The target is a hemerythrin-like domain-containing protein from Bacillota, or possibly one domain of it: MDWMKNYHEDHKAVLILLAKLEGNILDLKAGLATPNTFVEFQEFGDVIRNVIIPHFKNEEEDIYVRVSDTGIKGREFIDKMLQEHEALYALFDNYLEAVKKKDTGSLVEVSGTLDQVLRHHIIKEEDDLPEFLE

The starting design is a 92-residue minibinder: SASASEIASLIRRLLSLPDEDIVPGLRSILRAFADAIDDGELFDDDDDDDDDGGSESFVVAVIRSAAERILENADEKSPETVEAAREILAAL

Backbone model:
Amino acid sequence: MDWMKNYHEDHKAVLILLAKLEGNILDLKAGLATPNTFVEFQEFGDVIRNVIIPHFKNEEEDIYVRVSDTGIKGREFIDKMLQEHEALYALFDNYLEAVKKKDTGSLVEVSGTLDQVLRHHIIKEEDDLPEFLE
Amino acid sequence: SASASEIASLIRRLLSLPDEDIVPGLRSILRAFADAIDDGELFDDDDDDDDDGGSESFVVAVIRSAAERILENADEKSPETVEAAREILAAL
Repeated sequence: MDWMKNYHEDHKAVLILLAKLEGNILDLKAGLATPNTFVEFQEFGDVIRNVIIPHFKNEEEDIYVRVSDTGIKGREFIDKMLQEHEALYALFDNYLEAVKKKDTGSLVEVSGTLDQVLRHHIIKEEDDLPEFLE
Repeated sequence: SASASEIASLIRRLLSLPDEDIVPGLRSILRAFADAIDDGELFDDDDDDDDDGGSESFVVAVIRSAAERILENADEKSPETVEAAREILAAL
């Protein structure tokens, strides 16, 4: 069974979205934002709310339980991954608030942190999940 | 479940809707996904495992969310847009 094939495709889709976000962050930092730039931040916010958060919750109820059940090292890995989910949920809340308020300073800071944390989270799943999956 | 070409077709149906009827938060994302499928970046290898019946890909979930958002605001949309959203959800 190749569990990582489906995750790999999903990770590619998320990385495409993060590349767009990075471009929009650079535009905000440079003072080059247009009304379309803010629409694109809202677009990513909608994906967070309706797709990413449910996807994280499905991981917590399925694959994370499976990996945690493999033994002590699996449990330690999943404890760390759950801590990253909690940090990301907080970042998602801050992101959505910054978009709602159109607070450019907060949006640059939060979206930059979210991009880095989510990207690193994906890399850990790509690198480490296969070691626990048969 | 939908093949890569079927997924791209559903995206393009959403993108063909009037600008005032499509959910503005997802238009550029849907376009990026359609381009990536056309370029072979998404679903370019063997995608038969997409038929596993229990798991929905991230891209399909974005399509579903876009169509559901249209239906949540159906009173503000043309009847043709509402029908398209229903047909898209039925094809997923």

The site is a largely helical surface, with the target's nonpolar Ala13, Val14, Ile16, Leu17, Val47, Val51 and Ile52 bordered by charged residues. The binder meets it with helix 2, helix 3 and the acidic loop between them. All structures and outcomes here come from computed predictions, and no affinity has been measured. Each trial makes one substitution in the parent sequence, meaning the best design so far.

Is predicted binding lost with Ser28 to Lys? Yes, it declines sharply, and the parent sequence stays. Ser28, in binder helix 2, only grazes the target's Lys20 and Glu40. With lysine there, the complex cannot be modelled reliably. A long, positive side chain may crowd this spot and repel Lys20, despite the glutamate nearby.

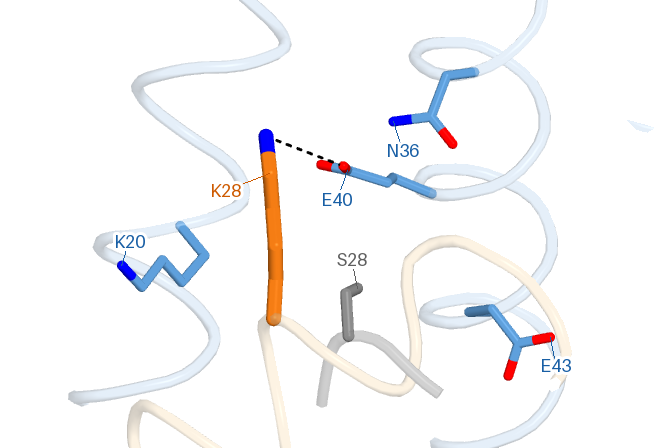
Ser28 to Lys near target Lys20, Asn36, Glu40 and Glu43, with the old side chain gray, the new one orange and target residues blue. Throughout, dashed lines are the polar contacts of just the one model drawn; the description keeps to bonds found in a majority of the models.

With Leu26 changed to Met, would the binder be expected to hold the target more firmly? Yes, more firmly, and Met26 enters the parent sequence. Both side chains make only slight contact from helix 2 to the target's Glu43, so the contacts do not explain the gain. Unbranched, flexible methionine may simply fit more easily.

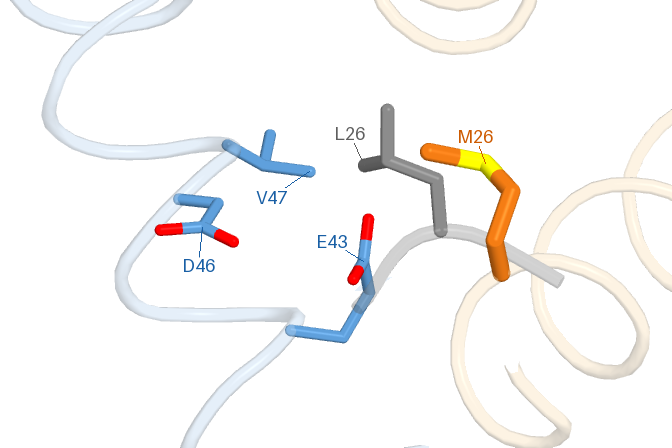
Leu26 to Met, with target Glu43, Asp46 and Val47.

Relative to the parent sequence, is the Gly25 to Lys variant predicted to be a tighter or a looser binder? Much looser, so glycine stays. Gly25, in helix 2, lightly brushes the target's Val39, Glu40 and Glu43. Those acids might seem good partners for lysine, yet the variant has no dependable bound arrangement. Probably the helices approach too closely to admit a long side chain.

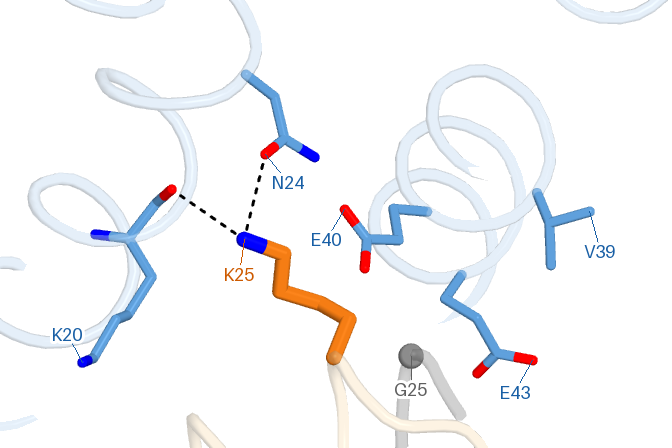
Gly25 to Lys, with target Lys20, Asn24, Val39, Glu40 and Glu43.

Is Ala61 to Thr a good or a bad idea for predicted binding? A very bad one, and it is dropped. Ala61, in helix 3, rests against the target's Val51, while threonine leaves the binder's placement uncertain. Threonine adds a branch and a hydroxyl and is less comfortable in a helix, any of which could upset a snug nonpolar contact.

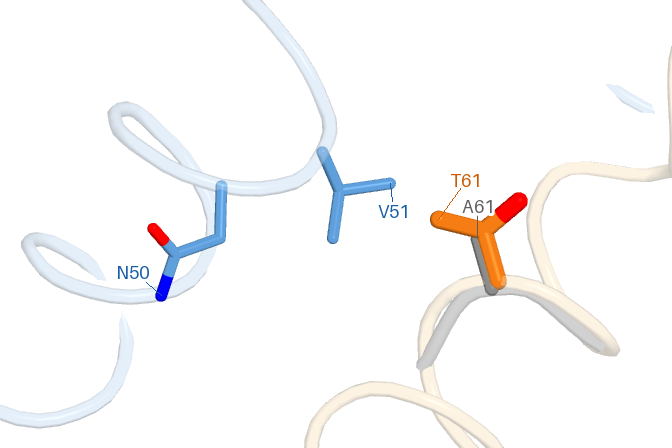
Ala61 to Thr, with target Asn50 and Val51.

Is there any predicted binding benefit from Ser28 to Gly? None. It is a liability, and serine stays. In the current parent sequence, Ser28 forms a hydrogen bond with the target's Lys20, which glycine merely grazes. Losing the hydroxyl, and perhaps some helix stability, could account for the decline. With lysine also faring poorly, the position seems to suit a small polar residue.

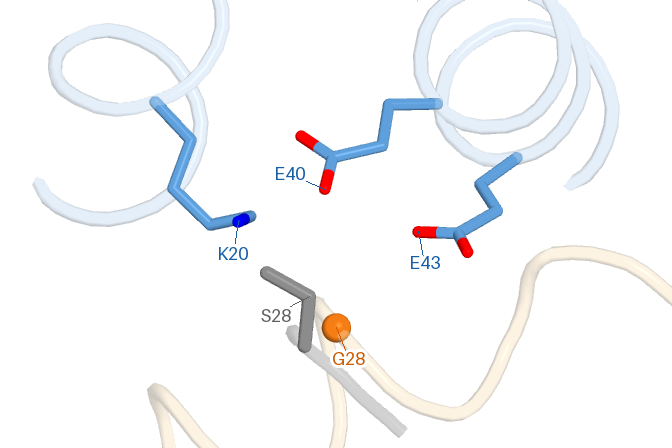
Ser28 to Gly, with target Lys20, Glu40 and Glu43.

Does Met26 to Phe cost predicted binding? Yes, binding declines, so Met26 remains. The ring presses against the target's Glu43, where methionine makes only light contact. More contact is not necessarily better: a rigid aromatic group may sit awkwardly beside a carboxylate. Of the three residues tried here, the most flexible does best.

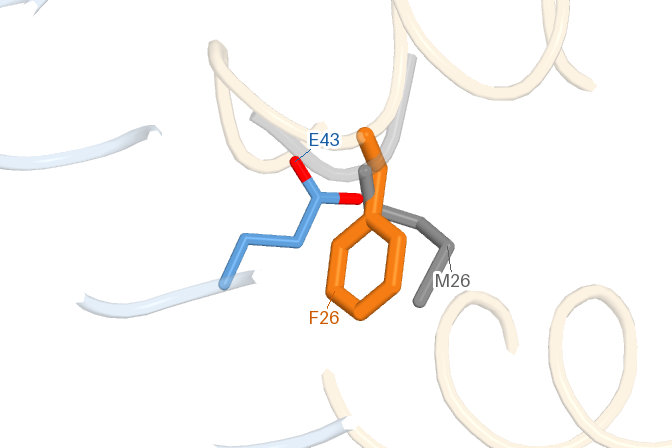
Met26 to Phe, with target Glu43.

Would the modelled grip be firmer with Asn73 changed to Arg? Yes, firmer, and Arg73 is carried forward. Neither residue at this helix 3 position keeps a consistent contact with the target, so no direct interaction accounts for the result. Arginine may stabilize the helix, or offset some of the binder's negative charge near an acidic target surface.

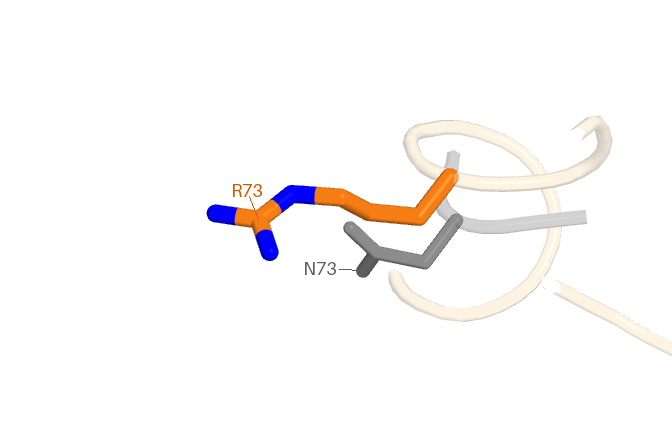
Asn73 to Arg, with no target residue close enough to be drawn.

Is the Phe33 to Tyr variant predicted to bind more tightly or more loosely than the parent sequence? Far more loosely, so phenylalanine is kept. Phe33, in helix 2, nestles against the target's Ala13, Ile16 and Leu17. Tyrosine adds only a hydroxyl, yet no trustworthy complex emerges. This nonpolar patch probably offers that group neither room nor a hydrogen-bonding partner.

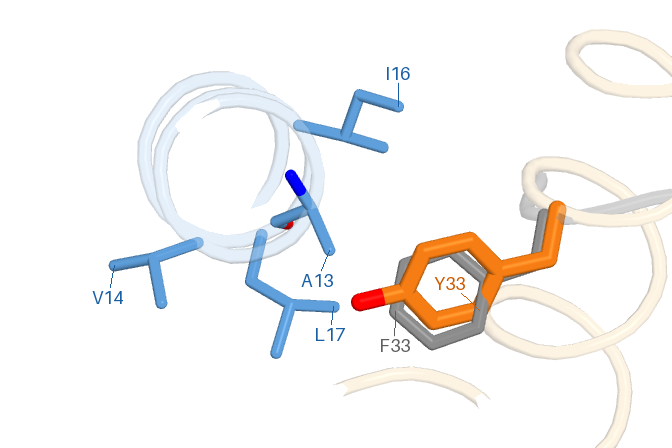
Phe33 to Tyr, laid onto the earlier design's pose, with target Ala13, Val14, Ile16 and Leu17.

Is Ser65 to Phe good or bad for computed affinity? Good: affinity rises, and Phe65 joins the parent sequence. Ser65, in helix 3, hydrogen-bonds to the target's Asn50, whereas the ring lies against both Asp46 and Asn50. Elsewhere, binder Ile29 loses contact with target Glu43, binder Phe58 with target Val47, and binder Ala61 with target Val51. The broader surface that the ring covers apparently outweighs these losses and the missing hydrogen bond.

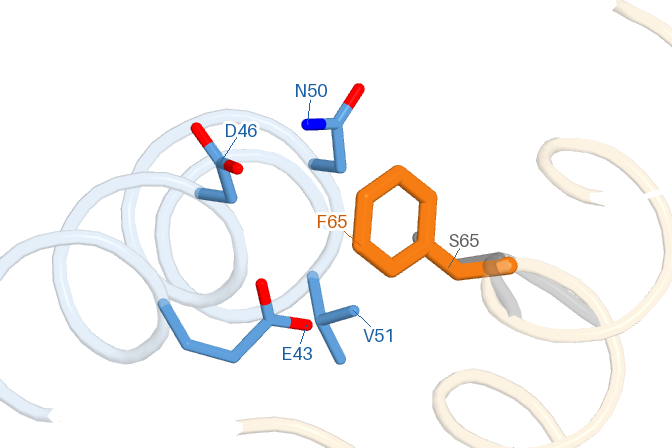
Ser65 to Phe, with target Glu43, Asp46, Asn50 and Val51.

Does Phe58 to Asn bring any predicted benefit? None. It is a severe liability and is discarded. The binder's Phe58, in helix 3, fits among the target's Asp10, Ala13, Val14, Leu17, Val51 and Ile52, and its backbone hydrogen-bonds to Asp10. With asparagine, the binder finds no convincing position on the target. A small polar amide presumably cannot fill this mostly hydrophobic pocket, which suggests that the ring is an anchor.

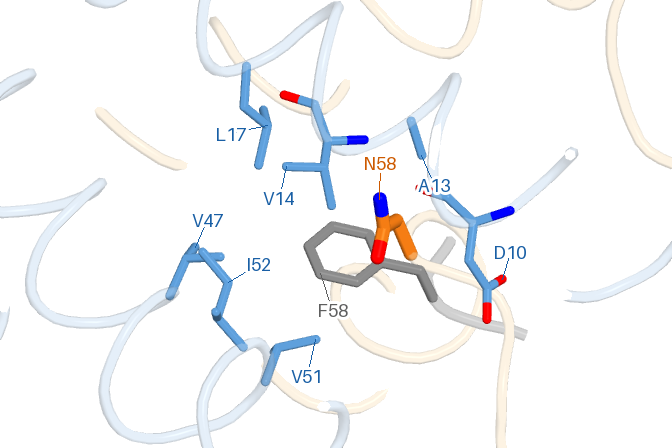
Phe58 to Asn, laid onto the earlier design's pose, with target Asp10, Ala13, Val14, Leu17, Val47, Val51 and Ile52.

Is predicted binding lost with Val23 to Asn? No, it is gained, and Asn23 is carried forward. Valine, in the loop just before helix 2, skims the target's Val39 and Glu43. Asparagine hydrogen-bonds to Glu43, and pairing an amide with that carboxylate is a plausible source of the gain. Binder Pro24 also comes to rest on target Asn36, and binder Asp45 settles against target Lys5, while binder Asp47 loses its salt bridge to that lysine.

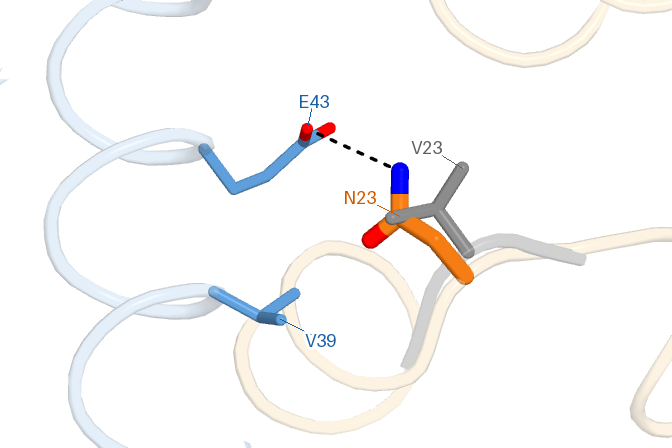
Val23 to Asn, with target Val39 and Glu43.

If Gly25 became His, would the binder be expected to hold on more firmly? No, far less firmly, and the parent sequence is unchanged. Glycine's light contacts with the target's Val39, Glu40 and Glu43 give way to a complex that cannot be placed with any certainty. Histidine and lysine differ in shape and charge but fare alike, which points to lack of space as the shared problem.

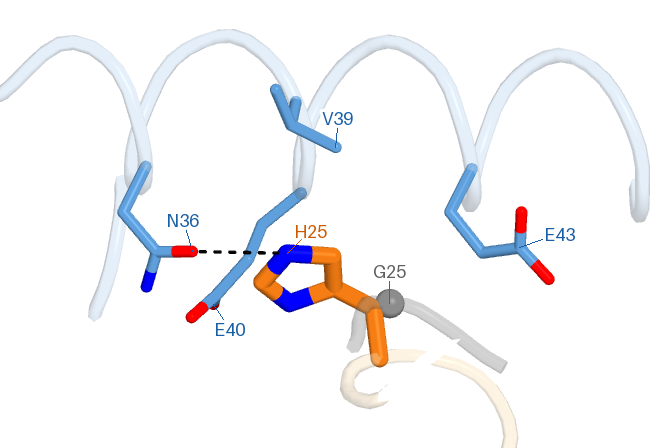
Gly25 to His, with target Asn36, Val39, Glu40 and Glu43.

Is the Asp51 to Val variant a tighter or a looser binder in the predictions? Neither; it roughly matches the parent sequence, which stays. Asp51, in the binder's acidic loop, grazes the target's Met1, while valine leans on the target's Lys5. Binder Asp45 loses its packing and salt bridge with Lys5, and binder Pro24 loses contact with target Val39. The loop may be trading one modest contact for another.

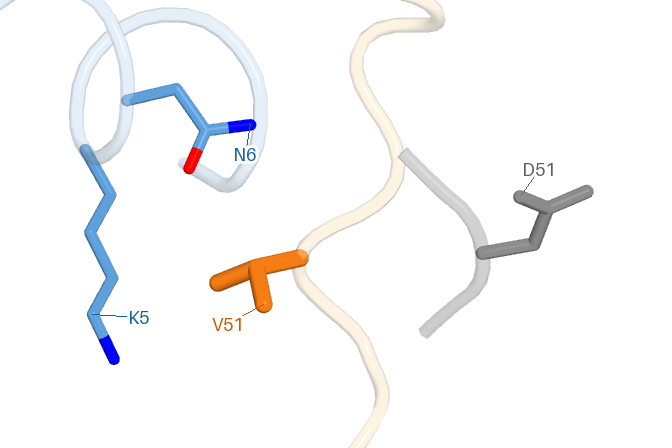
Asp51 to Val, with the old binder laid onto the new pose, near target Lys5 and Asn6.

Is Ser55 to Ala a good or a bad idea for predicted binding? Neither, really. Binding holds steady, and serine remains. Ser55, in the same loop, hydrogen-bonds to the target's Asn58, whereas alanine only brushes the target's Asn6. That bond seems to add little, perhaps because water can readily replace it at the edge of the site.

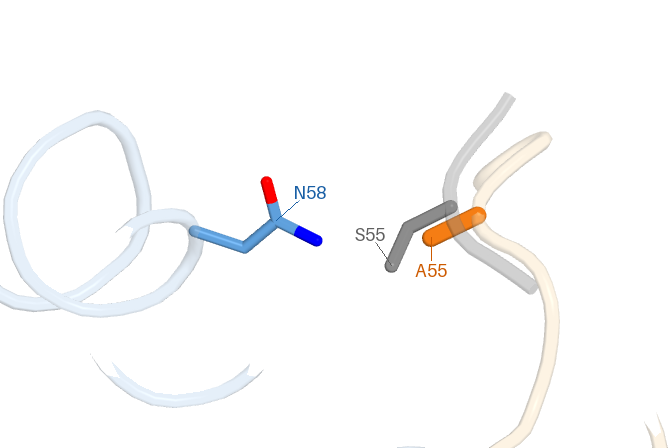
Ser55 to Ala, with target Asn58.

Is any binding benefit predicted from Phe43 to Tyr? No benefit and no real harm, so Phe43 stays. Either ring at this binder loop position lies against the target's Glu9, and the backbone hydrogen bond to Glu9 persists. The contacts of binder Pro24 with target Val39 and binder Asp45 with target Lys5 disappear. Unlike at position 33, the added hydroxyl is tolerated, probably because its surroundings are polar.

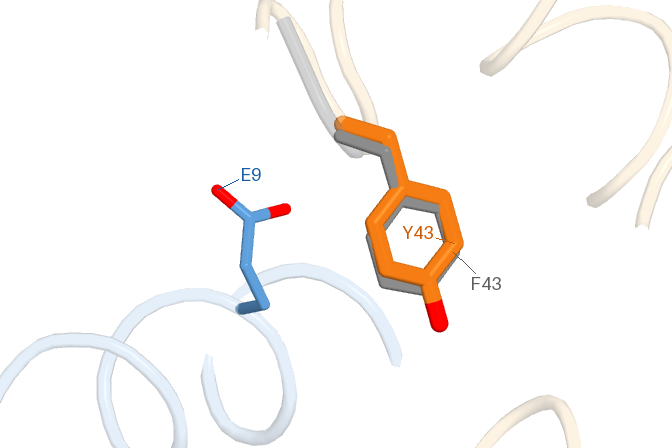
Phe43 to Tyr, with target Glu9.

Does Asp19 to Glu weaken predicted binding? No, it is preserved, and with no gain the parent sequence stays. This binder loop position has no lasting target contact with either acid, and the charge is unchanged. The binder's Pro24 again parts from target Val39, and its Asp45 from target Lys5, suggesting that these contacts come and go at little cost.

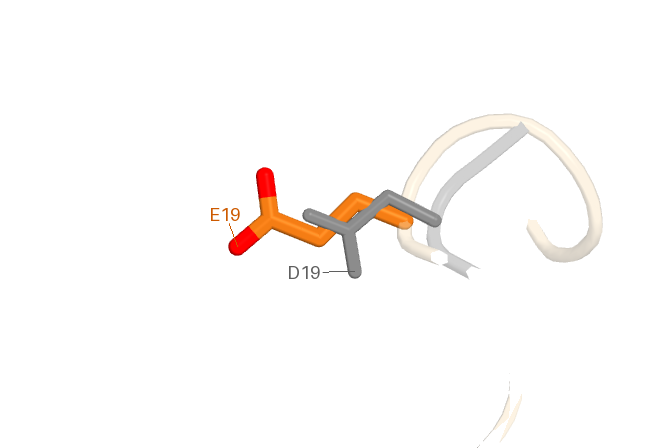
Asp19 to Glu, with no target residue close enough to be drawn.

Would Gly54 to Glu give a firmer predicted hold? No, about as firm as before, and it is not adopted. Neither residue at this binder loop position engages the target consistently, although binder Asp45 once more loses its packing and salt bridge with target Lys5. In contrast to Gly25, this glycine appears to have room for a side chain.

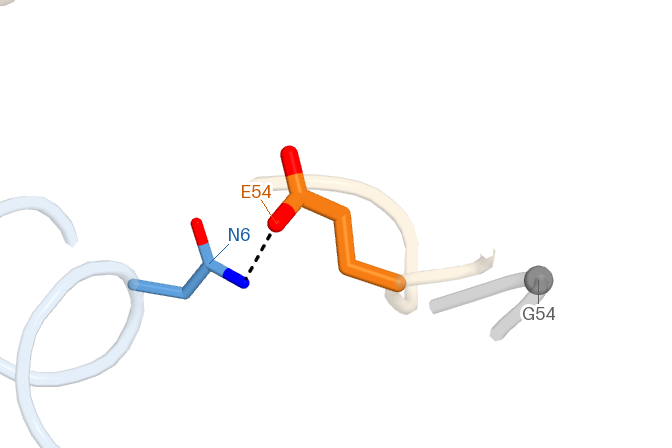
Gly54 to Glu, with the old binder laid onto the new pose, near target Asn6.

The best design overall carries Val23 to Asn, Leu26 to Met, Ser65 to Phe and Asn73 to Arg. It is predicted to bind far better than the starting design, with a confidently modelled interface.

Its sequence is: SASASEIASLIRRLLSLPDEDINPGMRSILRAFADAIDDGELFDDDDDDDDDGGSESFVVAVIRFAAERILERADEKSPETVEAAREILAAL

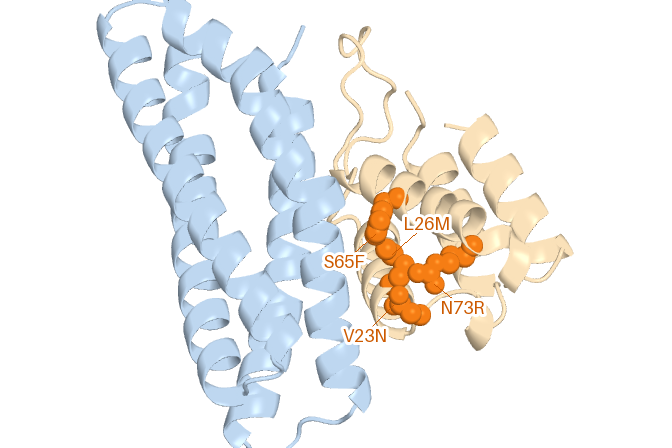
The whole final complex, with the target pale blue, the binder pale orange and side chains that differ from the start as orange spheres.

Against this target, the predictions favor a hydrophobic center. The binder's Phe33 and Phe58 cover the patch around the target's Ala13 and Leu17, supported by binder Ile29, Leu42 and Val62. Along helix 3, they prefer alanine to threonine at 61, a ring at 65 against target Asp46 and Asn50, and arginine at 73 for reasons that remain unclear. Binder Arg69 supplies salt bridges to target Glu43 and Asp46.

Around helix 2, the predictions favor careful sizing: glycine at 25, flexible methionine at 26, serine at 28 to hydrogen-bond with target Lys20, and asparagine at 23 to do the same with target Glu43. The acidic loop makes backbone hydrogen bonds to target Glu9 and Lys12, and the substitutions tried at binder positions 43, 51, 54 and 55 make little difference. The changes to avoid, by these predictions, are polar groups at 33 or 58, bulk at 25, a ring at 26, a branched polar residue at 61, and either lysine or glycine at 28.